# Editing a minibinder against the immunity protein CdiI

The target is the ribonuclease toxin immunity protein CdiI, from Pseudomonadota.

Target sequence: MDFPIVLEENLFPMQAFFNAMPARSLISVLTAFCGGVGAGFNDAVCEFPDELNEGETQFEGVRFYIFDEELTVASSEFFDVLSKVCFIYIERYPDMSEEVGDLLEKLAVRLRERDSSHPH

Starting binder: MSLPDRMAAVLDEPDELRKQYPFLRIFRLLRKKVKNNPRGMELLAEIFELFQALMYDPSVDKEETVAQIRGLIRELRGVYEEVEAEEAAAQ

A model of the two together, with the target as the first chain:
Amino acid sequence: MDFPIVLEENLFPMQAFFNAMPARSLISVLTAFCGGVGAGFNDAVCEFPDELNEGETQFEGVRFYIFDEELTVASSEFFDVLSKVCFIYIERYPDMSEEVGDLLEKLAVRLRERDSSHPH
Amino acid sequence: MSLPDRMAAVLDEPDELRKQYPFLRIFRLLRKKVKNNPRGMELLAEIFELFQALMYDPSVDKEETVAQIRGLIRELRGVYEEVEAEEAAAQ
Repeated sequence: MDFPIVLEENLFPMQAFFNAMPARSLISVLTAFCGGVGAGFNDAVCEFPDELNEGETQFEGVRFYIFDEELTVASSEFFDVLSKVCFIYIERYPDMSEEVGDLLEKLAVRLRERDSSHPH
Repeated sequence: MSLPDRMAAVLDEPDELRKQYPFLRIFRLLRKKVKNNPRGMELLAEIFELFQALMYDPSVDKEETVAQIRGLIRELRGVYEEVEAEEAAAQ
């Protein structure tokens, strides 16, 4: 387990996603997130509203699920947790600090713009 | 394209790292669709176990495992059509 973060019990689907993500996938996952594309590891999925099919219920923020157990969190809460995961990564791979920082900045901008487009 | 056909199409993706996310999304939709059909749920459980082996078990024969998953998806398609027919009749 490369990212052994611990979250409140009600945030379990988000914890499970990051616990299952291997360190070797972090850069590709951050890159996908910057394009509004989610990821999945084991049975845990991180999903953005950008990819909802026609007829699916819209949501705001970021959705995590494990089969039928579902969690939607605010973009700010998602970003805070992701930043902690990225900090763990940078502690092990300090040479990657600039690239991770750039991806986090791009993601922060995207999340702010998306939330501004759908203030509800 | 039906959900079982979409799941089978994921297996055609040449990049194994790019299979997992779309598979899990389609898997969730199929679980919701067949939640009240015991055979459908049993098939999905078997498909998931084989998919996990395909992604994480380096000892499996990948071609054989994909063939097994495709066989289960063919049977799932029959269940899916049955469920859709039942929903149409209930309208």

All structures and binding outcomes here are computer predictions, not measurements.

## Q20->E/F27->L/E63->A

When these edits are modeled, the complex is destabilized. Binder E20 settles against target F41 and hydrogen-bonds to the N42 backbone, where Q20 only grazed the surface. But the binder's smaller L27 loses the contact F27 made with target F67, which may outweigh that gain. Binder R31 also switches its salt bridge from target D68 to D43, while position 63 stays off the interface. The starting design remains the reference, the best so far.

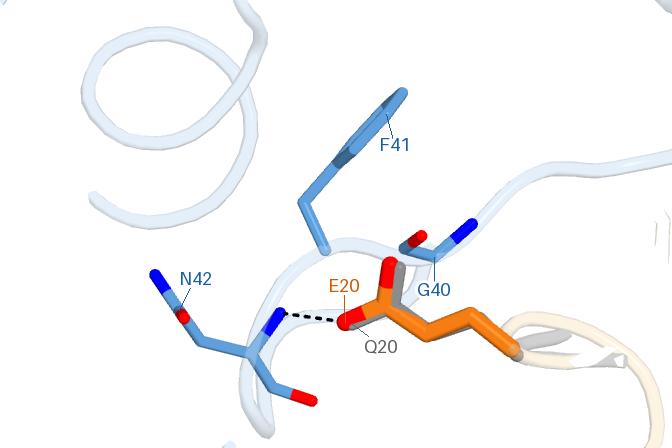
Q20->E beside target G40, F41 and N42, with the old side chain gray, the new one orange and target residues blue. Each close-up shows one of several predicted models, with close polar atoms joined by dashes; the description keeps to bonds found in a majority of the models.

## R6->Q/Y21->L/F48->L

Carrying these edits, the binder is predicted to bind far worse than the reference, with no reliable placement on the target. Binder Y21 lay across target V37, G38, A39, V45 and E51, hydrogen-bonding to E51 and the G38 backbone. Binder F48 rested against target D43 and F67. Leucine offers neither a broad ring nor a hydroxyl, so these losses probably matter more than that of the peripheral R6.

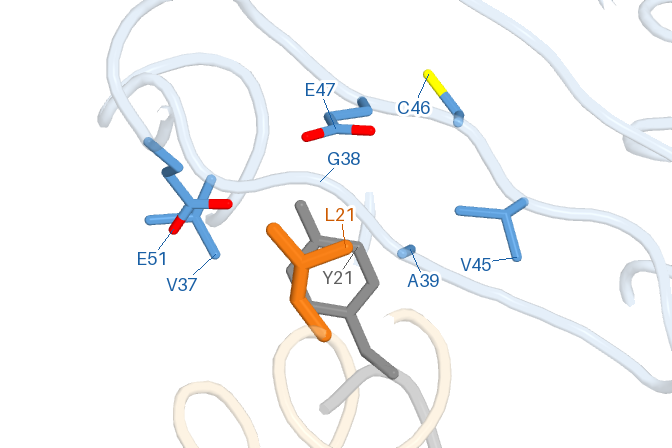
Y21->L among target V37, G38, A39, V45, E47 and E51.

## Q20->T/R25->Y/L29->Y

This mutant is computed to bind much more weakly, and its position is uncertain. Binder R25 formed salt bridges with target E47 and E51, which a neutral tyrosine cannot replace. That is a plausible cause, since Q20 and L29 only brushed the target.

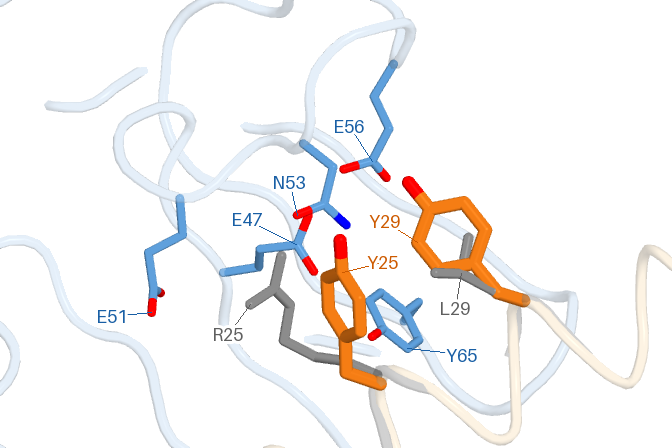
R25->Y and L29->Y, overlaid on the earlier pose, near target E47, E51, N53, E56 and Y65.

## V10->T/Q20->E/L29->N

Of the reference and this mutant, the better predicted binder is the mutant. Binder E20 lies against target G40 and F41 and again hydrogen-bonds to the N42 backbone, this time with F27 intact. A carboxylate is a good acceptor for a backbone NH, making E20 a likely contributor, though it is not tested alone. Binder T10 is off the interface and N29 only skims target E56. All three edits enter the new reference.

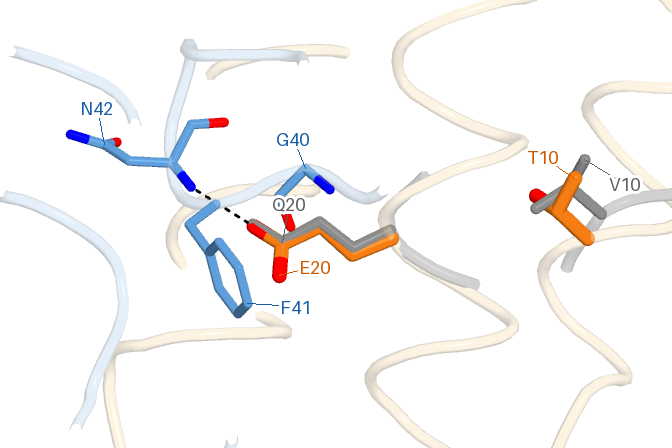
Q20->E and V10->T, shown with target G40, F41 and N42.

## R31->W/N36->D/E75->Q

In the model, these edits greatly destabilize the complex. Binder R31 touched target F67 and formed a salt bridge with D68, whereas W31 lies against both without the charge pairing. Binder L24 gains contact with target N42 as Y56 stops resting against it, and binder R28 gains a hydrogen bond to the target's F67 backbone. Positions 36 and 75 are off the interface, and these mixed changes do not explain so large a drop.

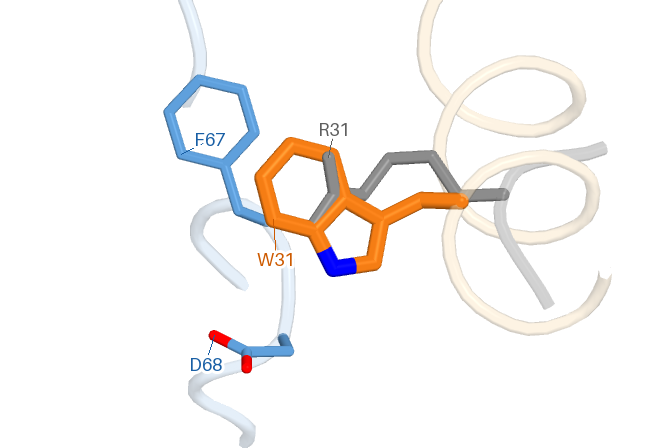
R31->W beside target F67 and D68.

## R31->W/E63->A/E81->A

With these edits, the binder is expected to bind far worse than the reference. Binder W31 touches only target D68, giving up both the salt bridge and the F67 contact, and binder Y21 slips off target V37. Neither alanine meets the target, so any effect from them is probably indirect.

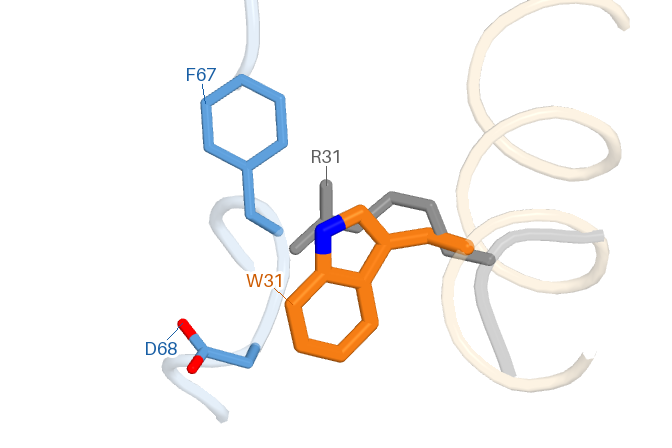
R31->W with target F67 and D68.

## S2->M/R31->W/E81->A

The computed result is weaker binding. Here binder W31 keeps target F67 but loses D68, and binder Q52 loses a hydrogen bond to target N42. Positions 2 and 81 make no lasting contact. The tryptophan's contacts seem to vary with the edits that accompany it.

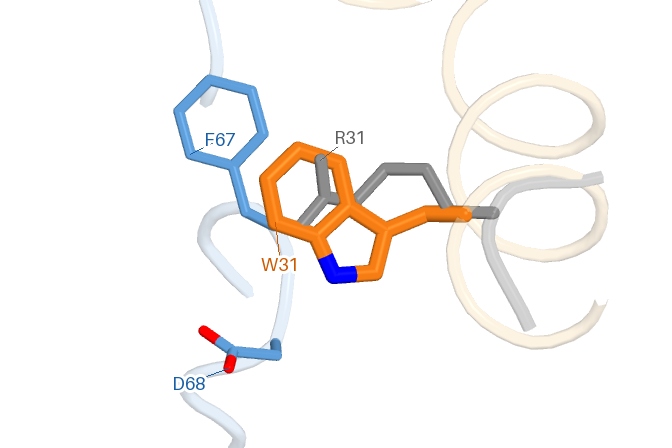
R31->W near target F67 and D68.

## M1->Q/P22->D/R31->W

Between this mutant and the reference, the mutant is by far the better predicted binder. Binder W31 rests against target F67 and D68, and binder R28 hydrogen-bonds to the F67 backbone. Both features also appeared in R31->W/N36->D/E75->Q, so they cannot explain the gain alone. What stands out is binder L17, which now nestles against target S28 and V29.

Neither Q1 nor D22 touches the target. Replacing a proline within the binder's second helix may let that helix seat better, but no mutant isolates this edit. All three edits are carried into the new reference.

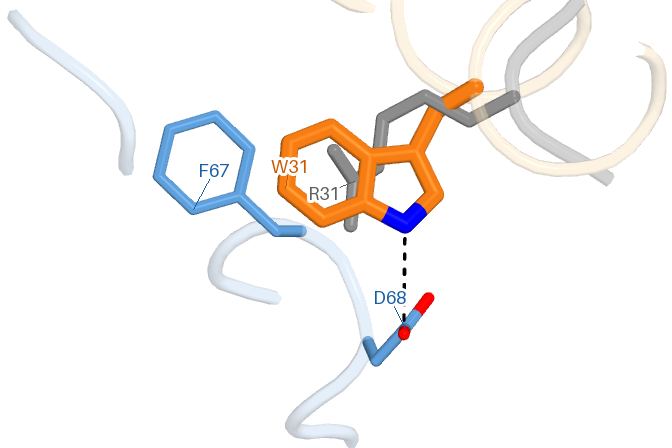
R31->W next to target F67 and D68.

## L24->I/F27->Y/R28->Y

Modeling these edits leaves the complex greatly destabilized, with no dependable arrangement. Binder L24 fitted against target G40, N42 and V45, and F27 against F67. Binder R28 lay along target Y65, bonded to the F67 backbone and paired with E70, despite the like charge of target R63 nearby. Tyrosine cannot keep that salt bridge, though isoleucine's branching or the added hydroxyl at 27 could also hurt.

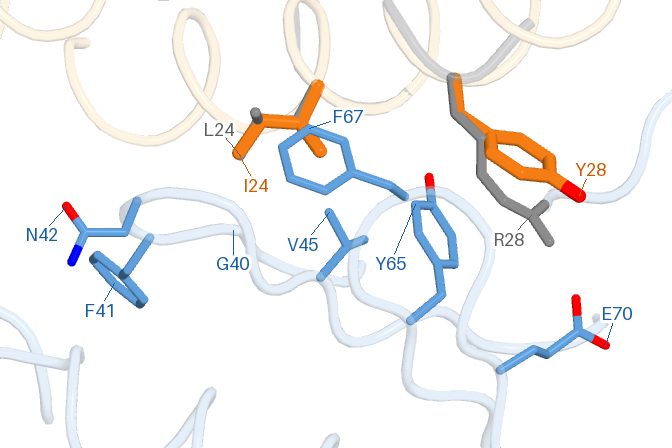
R28->Y and L24->I, overlaid on the earlier pose, with target G40, F41, N42, V45, Y65, F67 and E70.

## E20->D/E49->D/V66->A

This mutant is predicted to bind far worse than the reference. Binder D20 keeps the charge but is one carbon shorter. It loses target F41 and the N42 backbone hydrogen bond, and only brushes G40. With positions 49 and 66 off the interface, this suggests that reach matters at 20, although effects on the binder's fold are possible.

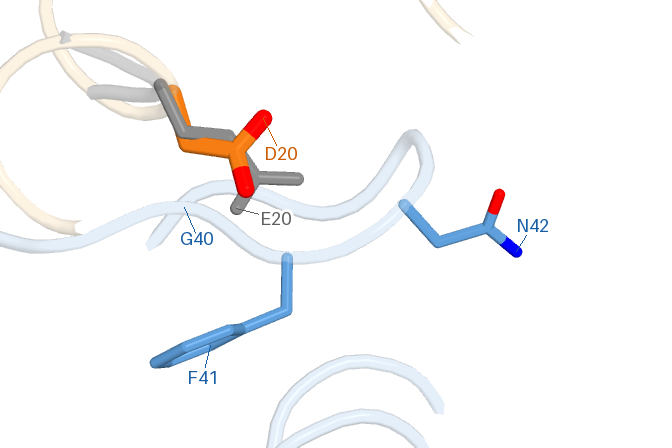
E20->D beside target G40, F41 and N42.

## E20->S/R25->Y/R28->V

Computed binding is much weaker, and the binder finds no convincing position. Its two arginines paired with target E47, E51 and E70, and both replacements are neutral. Serine is also probably too short to reach the target's N42 backbone as E20 did.

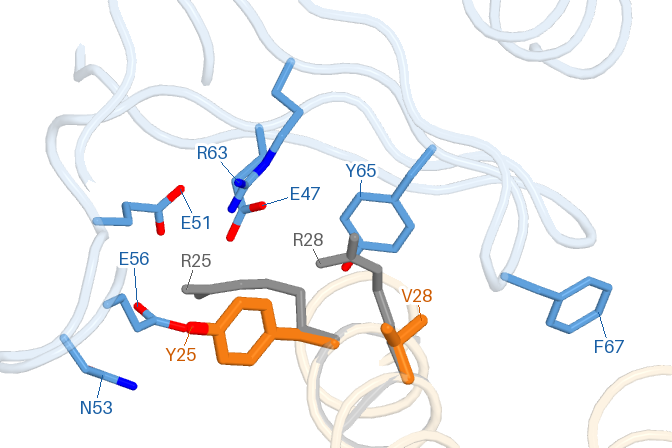
R28->V and R25->Y, overlaid on the earlier pose, near target E47, E51, R63, Y65 and F67.

## E20->D/R28->Q/F48->Y

Of the two designs, the reference is by far the better predicted binder, and the mutant's placement is unresolved. Glutamine at binder position 28 can hydrogen-bond but cannot form a salt bridge with target E70. Position 20 is shortened again, and Y48 adds a hydroxyl to the ring that met target D43 and F67. Any of these could contribute.

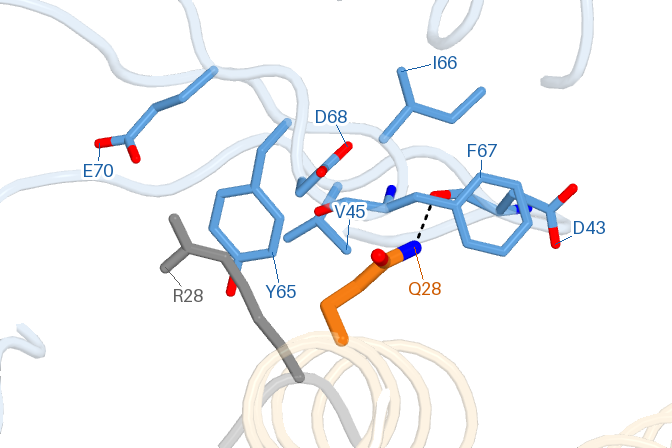
R28->Q among target D43, V45, Y65, F67, D68 and E70.

## L17->E/E20->I/R25->Y

When this set is modeled, the complex is severely destabilized and its geometry uncertain. Binder L17 sat against target S28, V29 and F41, a largely nonpolar patch that should suit a charge poorly. The binder's I20 has no side-chain acceptor for target N42, and Y25 lacks the charge that matched target E47 and E51.

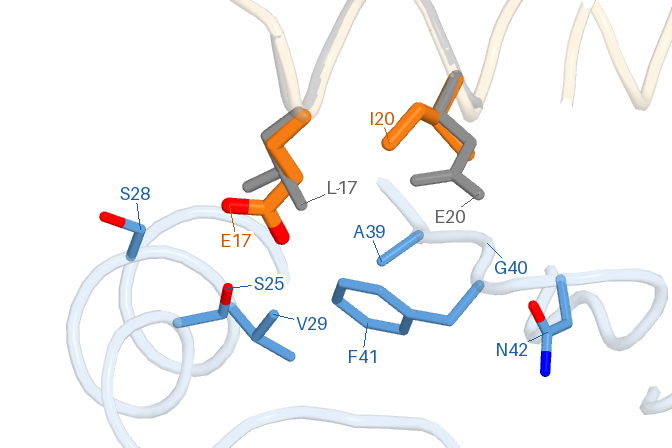
L17->E and E20->I, overlaid on the earlier pose, near target S28, V29, G40, F41 and N42.

## T10->I/F27->L/N29->L

Carrying these edits, the binder is expected to bind far worse, without a trustworthy fit. Of the three binder residues, only F27 had a steady contact, with target F67. Both mutants containing F27->L fall behind, which suggests that an aromatic partner for F67 matters, though other edits accompany it each time.

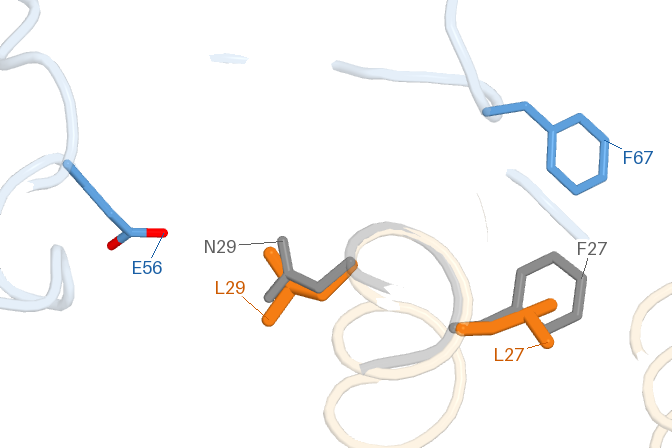
F27->L and N29->L, overlaid on the earlier pose, with target E56 and F67.

## Y21->H/L24->F/R25->M

The calculation gives much weaker binding and no settled orientation. Histidine is shorter than binder Y21 and may not reach its hydrogen-bond partners, target G38 and E51. Phenylalanine may crowd the space L24 filled by target G40 and V45. Methionine keeps much of the length of binder R25 but none of its charge.

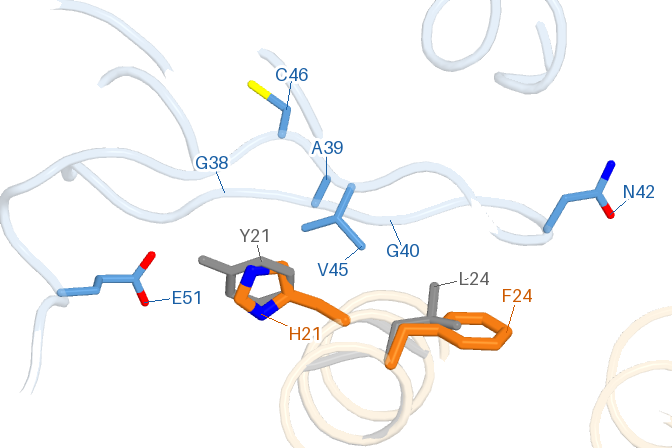
Y21->H and L24->F, overlaid on the earlier pose, near target G38, G40, N42, V45 and E51.

## L17->N/E20->D/L24->F

The reference is by far the stronger predicted binder, and this mutant cannot be placed with confidence. All three binder positions met target G40 or F41. Asparagine offers less nonpolar surface than L17, aspartate has less reach than E20, and phenylalanine needs more room than L24. Their effects cannot be separated.

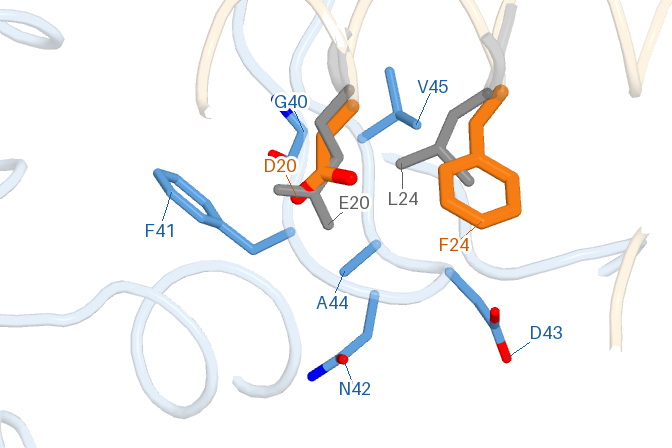
L24->F and E20->D along target G40, F41, N42, D43, A44 and V45.

## L17->F/E20->D/F48->Y

Modeled with these edits, the complex is much less stable and poorly defined. Binder F17 stays hydrophobic but may be too bulky beside target S28, V29 and F41, while Y48 adds polarity near target F67. E20->D has accompanied a large drop every time, so this says little about the other two edits.

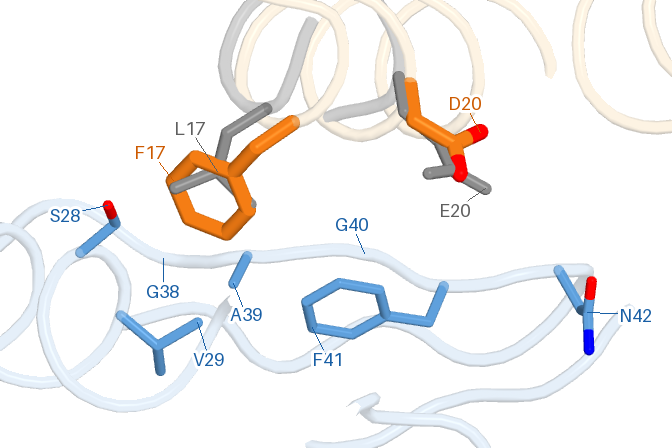
L17->F and E20->D near target S28, V29, G40, F41 and N42.

## What CdiI wants from a binder

The best design is the starting binder with M1->Q/V10->T/Q20->E/P22->D/L29->N/R31->W. It is predicted to bind far better than the start, with a confidently modeled interface.

Final binder: QSLPDRMAATLDEPDELRKEYDFLRIFRNLWKKVKNNPRGMELLAEIFELFQALMYDPSVDKEETVAQIRGLIRELRGVYEEVEAEEAAAQ

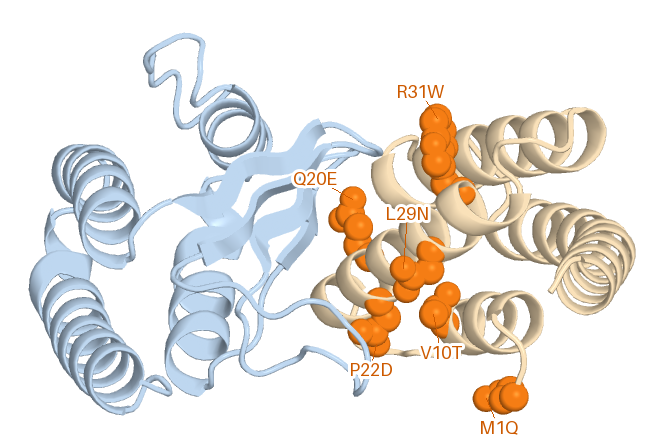
The whole final complex, with the target pale blue, the binder pale orange and side chains that differ from the start as orange spheres.

The binder's second helix carries most of the interface. The predictions favor leucine at 17 against target S28, V29 and F41, and at 24 against G40, N42 and V45. They favor a glutamate at 20, long enough to reach the target's N42 backbone, and a tyrosine at 21 that covers target V37 to A39 and hydrogen-bonds to G38 and E51. Arginines at 25 and 28 answer the target's acidic E47, E51 and E70.

Binder F27, W31 and F48 gather around target F67, while Q52 and Y56 hydrogen-bond to target N42. Tryptophan at 31 comes out ahead only alongside M1->Q and P22->D, so the predictions support keeping that set together.

They disfavor shortening E20, neutralizing R25 or R28, shrinking the aromatics at 21, 27 and 48, and putting polar or bulkier residues in place of L17 and L24. Because every mutant combines edits, these preferences are inferences from combinations.